The target was a flavodoxin family protein from Candidatus Faecousia sp., possibly a single domain of it: MRVLVLNASPKGEQSHTMAITRAFLSGFPEGTQTELLELRHLNIRPCTGCLGCWTKTPGRCVQRDDMGRVYAAIAAADVVVESFPLYFYGIPGTLKTLTDRCLPYTKAYGWSSRAVHELRDPAMLEKRLVLISTCWHTGIERLYAAVRTAYAEYAPGYQAIFCPQGELFAIDACRRQVSAYLADAAQAGREVAQTGRIADDTAARLARPILSDATFERITRPHWSIIDE

The starting design was an 89-residue minibinder: GLEEKIDKIMSLAYDKEKLLENAEDVADIMEEILEELSDSDDDDDDTEELKEELKDVFLEMFNIIIKAAEDNPELQKKMKKRKKKLLKI

This is the structural model for those sequences.
């Protein structure tokens, strides 16, 4: 089994999302091959809207940049993990830029108007997409609503770990609670490797706040007080 | 107040050396916080949950102090005793 990780954190491997992503990957069988691409190190230009990947070179973008490495890595992968912090209710700009450059995977039109933007290669449906993300707050249903809406349209089998209260990962005194969360992330990895989905029980535990709102606010407040000085 | 005491404790959570340097004061303040939450007339489920979660965090801070104090057996012994006292609150 081959797993591609697209790390969209500007902090790279030191990000809290990568701690969760590594725990998730630890649930995969021994011998699993993992490739990591750090988006902050890739030169991926924005889509220009030329539509050449539909009309002139079907299935291929006309631009020659580091997106070529992403195309090759996706082609080789059975599982694609997008690892990112939540910025302004959405994926980071680098991941959005990459996502826009995925237009070549789609058709311009089906043979009827209802089939607009179907996948060009049905084998892409066999790949599994997993979103792993952190945010600072507990209201993950509201905070990730736009991400869910978008990914439901173009990756309707995706699995997700949306981790609340990511600030706790920086607090050594919370390591028991954080370690419990990471153990559940590893369990989600075992489940995705075995069945392609995160079991409902596991997903429910990963969606719960790690600490109550009252405790979380009090524990994390000094971090932000330093900034205001 | 209570919030200022919690802020003081948690500001030290980011710096192991400062936590160790202030270990006895930290223990005093932790006891004050938990005693204050125990004595609150506001005995709803939210207050009890806050107390229990803070207690778990404080106990782990004791573990950090005790480990960091391995070269100071007198302090380590004192902090183990203070940890046991905190458990009873």

The site comprised two helical stretches of the target, R175–Q177 and A214–I226, and the loop residues D172–C174, L211 and S212. The binder lay against it with helices 1 and 3. Below, three-digit residue numbers are the target's and all lower numbers the binder's. Every structure and outcome here was computed, and none comes from an assay.

The first step was K67→E, in helix 3, where the lysine had no steady target contact. The predicted result was a gain over the start. The glutamate formed a salt bridge with R175, so the likely benefit was putting an acid in place of a base near that arginine. This became the best design so far.

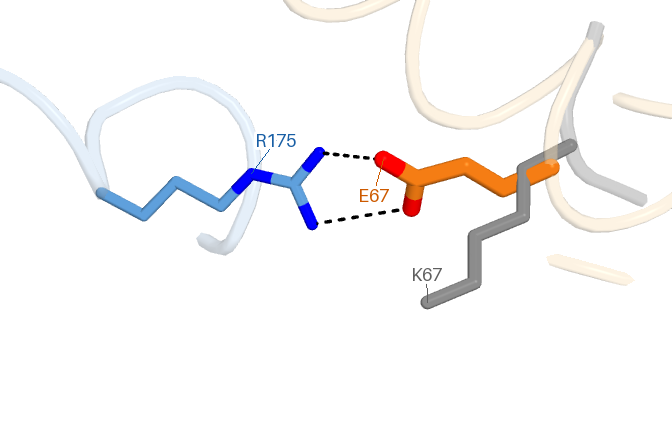
K67→E beside R175, with the old side chain gray, the new one orange and target residues blue. Here and below, any dashes link polar atoms that lie close in one sampled model; a bond that most other predictions lack is treated as absent in the text.

Next came I6→D, at a helix 1 isoleucine that lay against R218. This sequence was predicted to bind far more loosely. No reliable complex emerged. An acid beside arginine sounds attractive, but the isoleucine probably supplied nonpolar packing that a short, charged side chain could not.

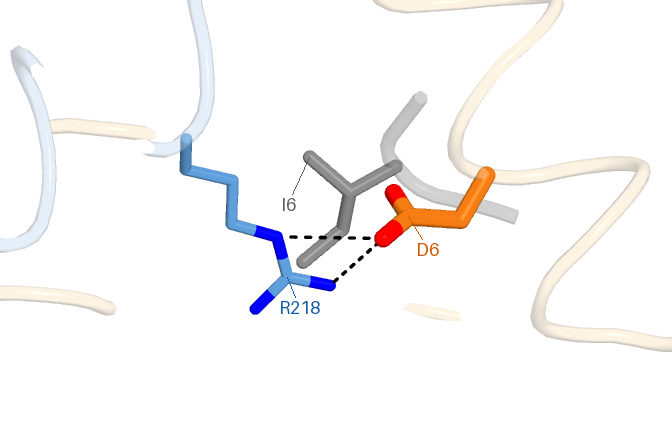
I6→D with target R218.

E49→D + E67→N shortened a glutamate resting on S212 and neutralized the partner of R175. The pair sharply reduced predicted affinity, and the binder could not be placed with confidence. The starting design had docked without the bridge to R175, so its loss seems an incomplete explanation.

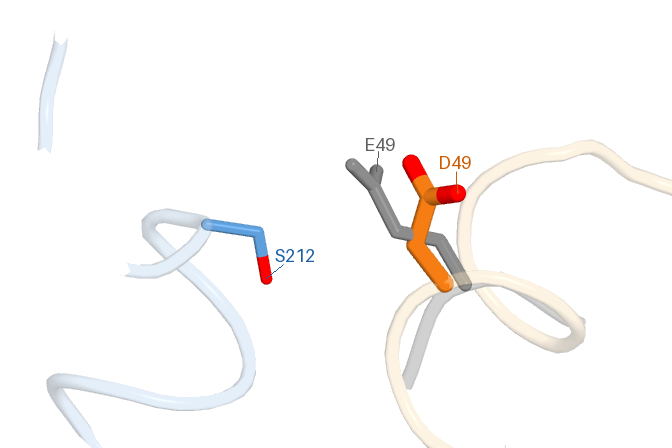
E49→D with target S212.

E3→R reversed a helix 1 charge that had paired with R218 and R221. The modelled interaction suffered. The new arginine sat close to R221, and repulsion in place of attraction probably outweighed a salt bridge gained between K16 and D172.

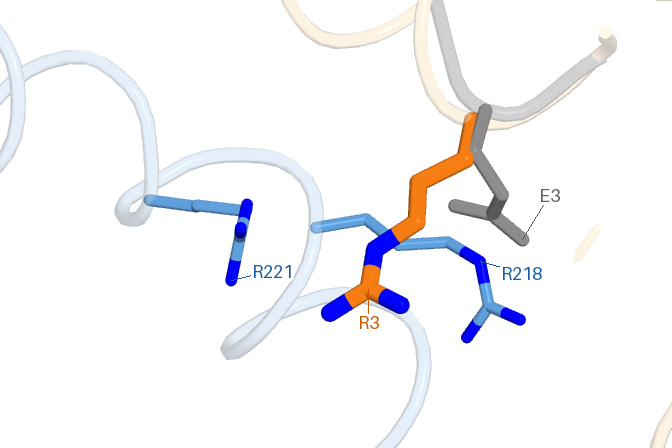
E3→R with target R218 and R221.

M61→D replaced a helix 3 methionine that covered A173. Against the best design so far, the prediction was a heavy loss, with no dependable binding mode. An alanine side chain offers a carboxylate nothing to pair with, so burying one there was probably costly.

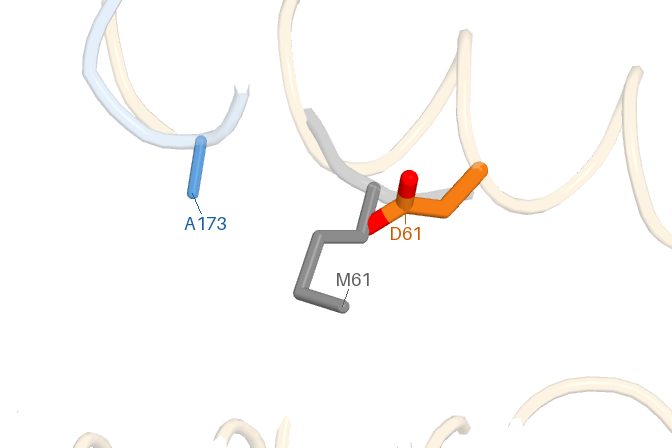
M61→D with target A173.

E53→L removed a helix 3 glutamate that packed against L211, S212 and T215 and hydrogen-bonded to T215 and to both the side chain and backbone of S212. The variant was expected to bind much more weakly. Leucine reached Q177, L211, T215 and I219, and E49 picked up a hydrogen bond to S212, but L50 came away from A214 and T215. Nonpolar contact apparently could not substitute for the glutamate's hydrogen bonds.

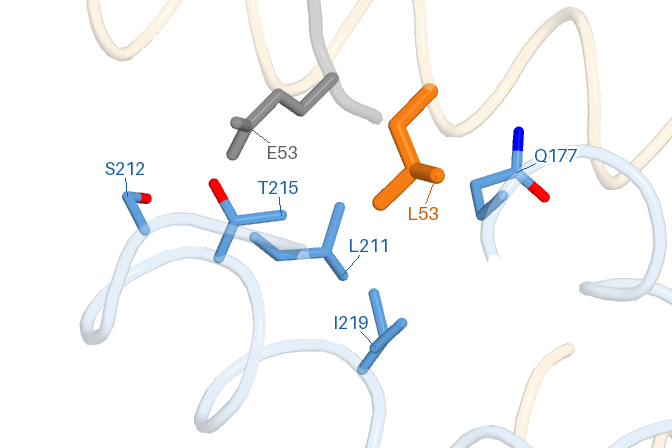
E53→L among target Q177, L211, S212, T215 and I219.

M10→Y + M61→Y + I64→W put aromatics where the binder had touched I219 and P222, A173, and D172 and A173, respectively. These replacements greatly lowered computed affinity and left no trustworthy pose. Crowding is plausible, but cannot be assigned to any one ring.

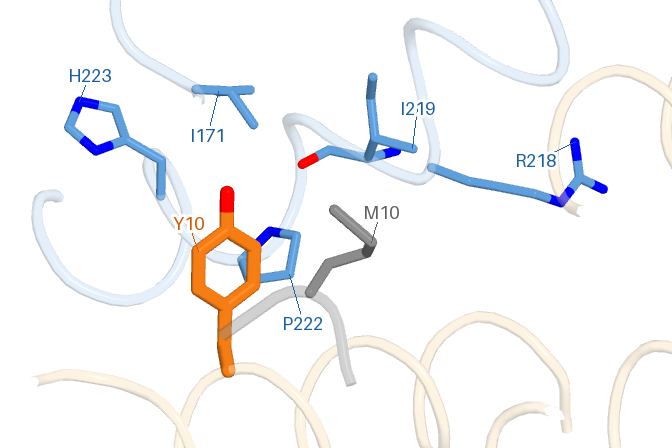
M10→Y, laid onto the earlier design's pose, with target I171, R218, I219, P222 and H223.

M10→Y + I64→H revisited the contacts with I219 and P222 and with D172 and A173, leaving M61 alone. The predicted interaction again suffered badly, without a settled complex. Tyrosine at 10 was common to both steps, but so was the removal of I64, and either could have been responsible.

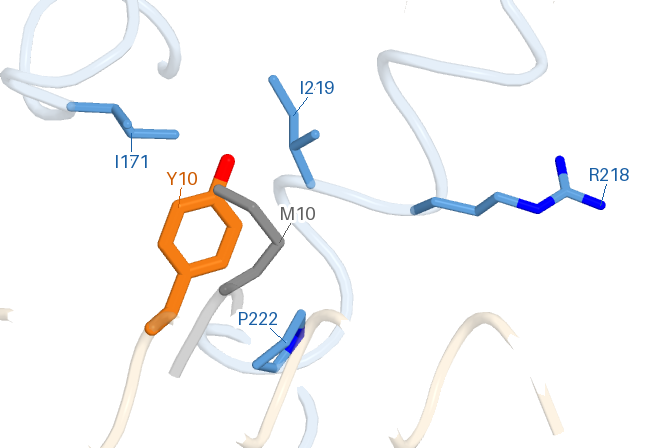
M10→Y, laid onto the earlier design's pose, with target I171, R218, I219 and P222.

Y14→E + E53→R changed a helix 1 tyrosine lying on I171 and H223, along with the glutamate bonded to S212 and T215. The computed outcome was a large loss, and docking was uncertain. Arginine cannot accept hydrogen bonds as glutamate does, while an acid at 14 gave up a broad packing surface; both may have mattered.

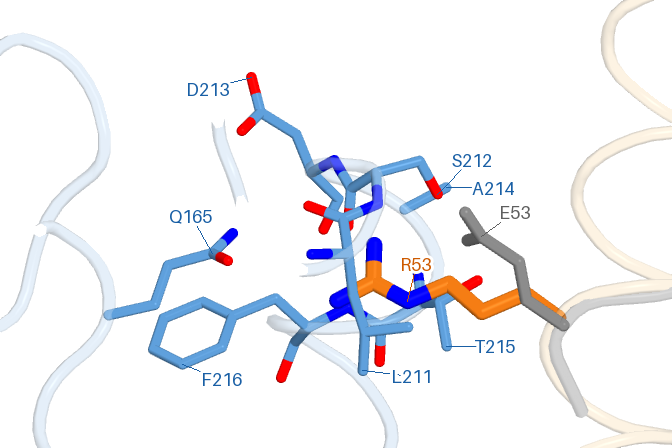
E53→R, laid onto the earlier design's pose, with target Q165 and L211–F216.

L50→E + E53→Q + D56→S all fell in helix 3. L50 had rested on A214, T215 and R218, E53 had bonded to S212 and T215, and D56 had only grazed Q177. This sequence was predicted to bind more loosely. Glutamine kept the hydrogen bonds and serine added one to Q177, but E50 retained only A214, and E49 left S212. Lost leucine packing is a reasonable suspect, though the charge at 53 changed too.

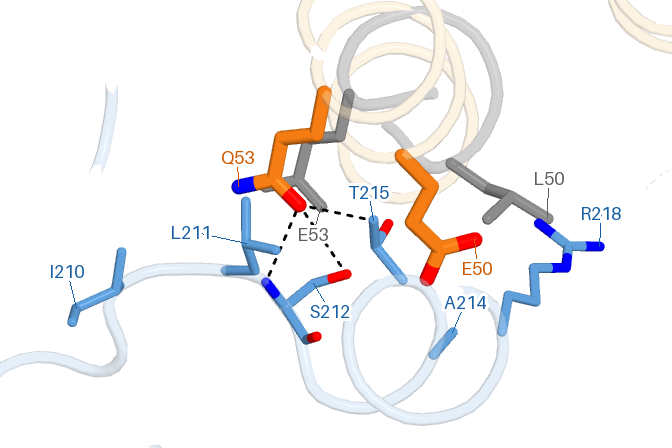
E53→Q and L50→E with target I210, L211, S212, A214, T215 and R218.

D7→V + Y14→F + I64→V altered an aspartate that paired with R221 and touched P222, the tyrosine on I171 and H223, and the isoleucine on D172 and A173. Together they reduced modelled affinity. Phenylalanine preserved the ring's packing, but V64 kept only D172, and R221 lost its bridges to both positions 7 and 3. Those losses probably outweighed a new bridge from K16 to D172.

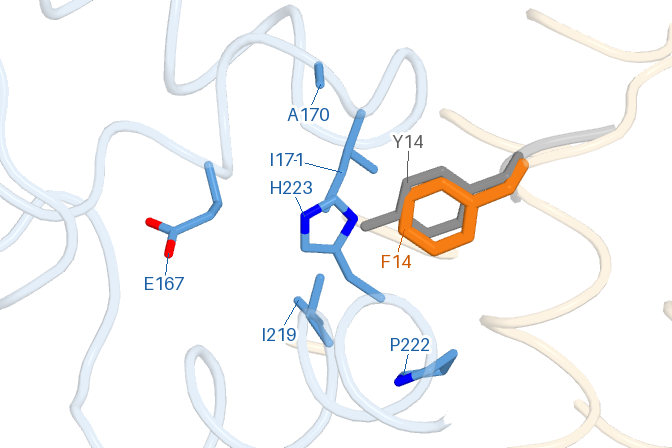
Y14→F with target E167, A170, I171, I219, P222 and H223.

M10→F + D46→E changed the methionine on I219 and P222 and a helix 3 aspartate with no consistent partner. The predicted interaction benefited, and this became the best design so far. F10 covered the same residues, while E46 made no steady contact. Contacts present at the start also returned: Y14 bonded to E167, and V57 packed on A173 and I219. A ring plausibly fitted this nonpolar patch better, although it was never tested alone.

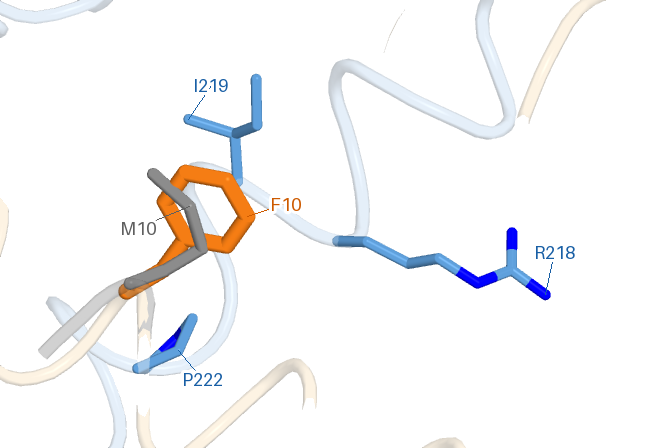
M10→F with target R218, I219 and P222.

E3→K + E46→S + E60→D involved the partner of R218 and R221, the uncommitted E46, and a glutamate that bridged to R175 while touching A173 and R176. The prediction was a steep loss, with no convincing pose. Lysine repeated the charge reversal tried earlier at 3, and aspartate may have been too short for R175.

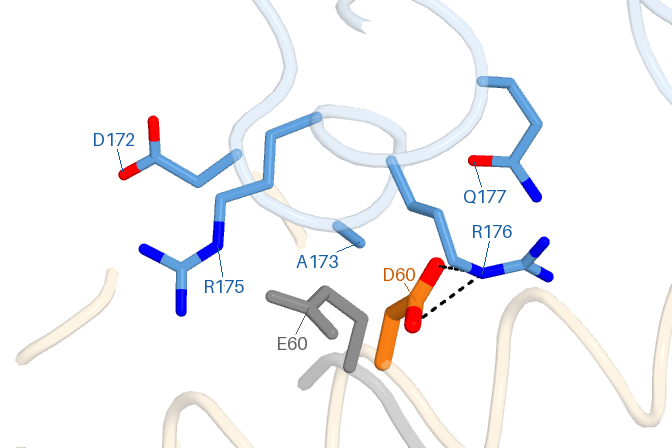
E60→D with target D172–A173 and R175–Q177.

F10→L + E67→M replaced the ring on I219 and P222 and the acid paired with R175. This sequence was expected to bind far less tightly, and its placement was unreliable. Less coverage of the patch and a missing salt bridge could each have contributed.

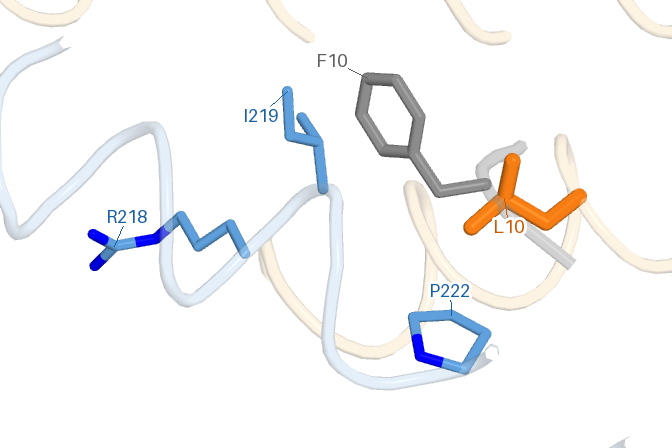
F10→L with target R218, I219 and P222.

S11→M + A13→L enlarged helix 1 residues that had just brushed P222 and I171, respectively. The replacements lowered predicted affinity. M11 reached P222 and I226, and L13 reached A173, but F10 lost P222 and Y14 lost E167 and I171. The extra bulk seems to have displaced existing contacts.

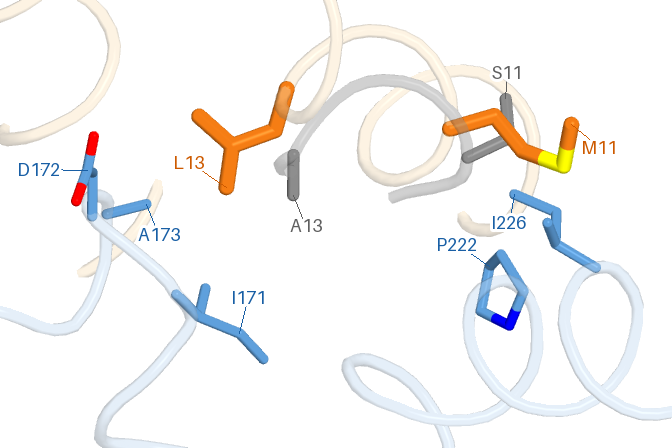
S11→M and A13→L with target I171, D172, A173, P222 and I226.

Y14→L + E49→T + V57→I changed the tyrosine on E167, I171 and H223, the glutamate on S212, and a helix 3 valine on A173 and I219. The modelled interaction benefited, giving a new best design so far. L14 lay instead on P222 and I226, I57 met A173, C174 and L211, and T49 only skimmed S212 and T215. E3 added packing against R218, while D7 slipped off P222. Better nonpolar fit is the likely reason, but no single replacement can take the credit.

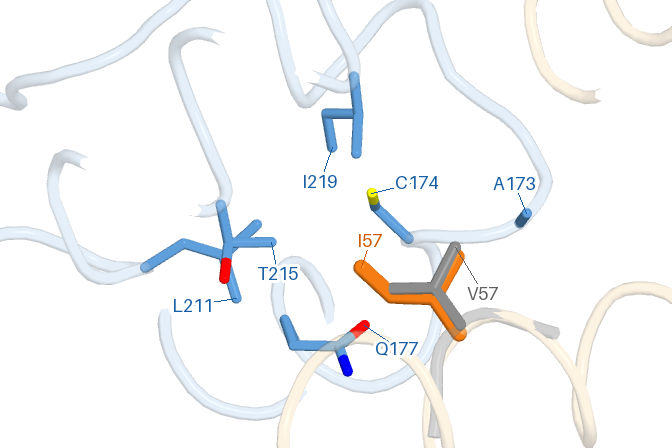
V57→I with target A173, C174, Q177, L211, T215 and I219.

E3→Q + D56→A neutralized the partner of R218 and R221 and the aspartate at the edge of Q177. The computed outcome was about a wash, so neither was kept. Q3 packed against both arginines and hydrogen-bonded to the R218 backbone, E60 gained a bridge to R176, and A56 remained peripheral. These contacts may have offset the lost bridges.

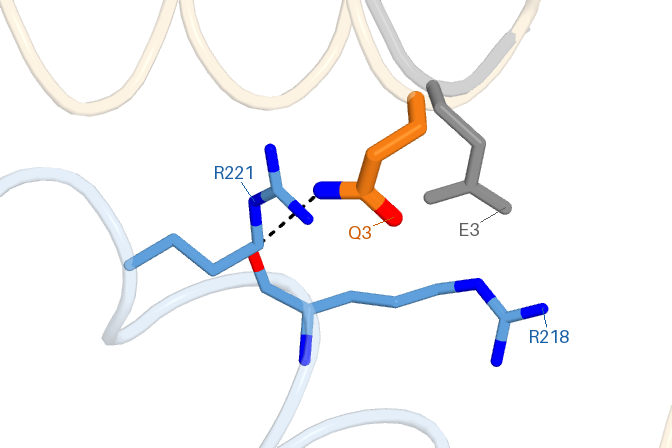
E3→Q with target R218 and R221.

The best design overall carried M10→F + Y14→L + D46→E + E49→T + V57→I + K67→E. It was predicted to bind far better than the start, through a confidently modelled interface in which E46 now touched A214.

Its sequence was: GLEEKIDKIFSLALDKEKLLENAEDVADIMEEILEELSDSDDDDDETETLKEELKDIFLEMFNIIIEAAEDNPELQKKMKKRKKKLLKI

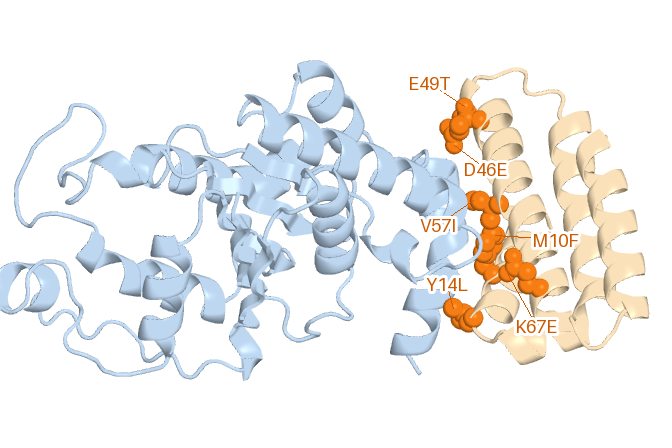
The final complex, target pale blue and binder pale orange, with side chains that differ from the start as orange spheres.

For this target, the predictions favored acids facing the arginines: E3 and D7 toward R218 and R221, and E60 and E67 toward R175. Position 3 appeared to tolerate glutamine, but not a positive charge. At 53 they favored a hydrogen-bond acceptor for S212 and T215, with glutamate in every leading design.

Between these polar anchors they favored nonpolar side chains: I6 and L50 against R218, F10 and L14 along I219, P222 and I226, and I57, M61 and I64 around A173. The clearest things to avoid were aspartate at 6 or 61 and leucine at 53. Tyrosine at 10, rings at 61 or 64, and added bulk at 11 and 13 were also disfavored, though only in combinations.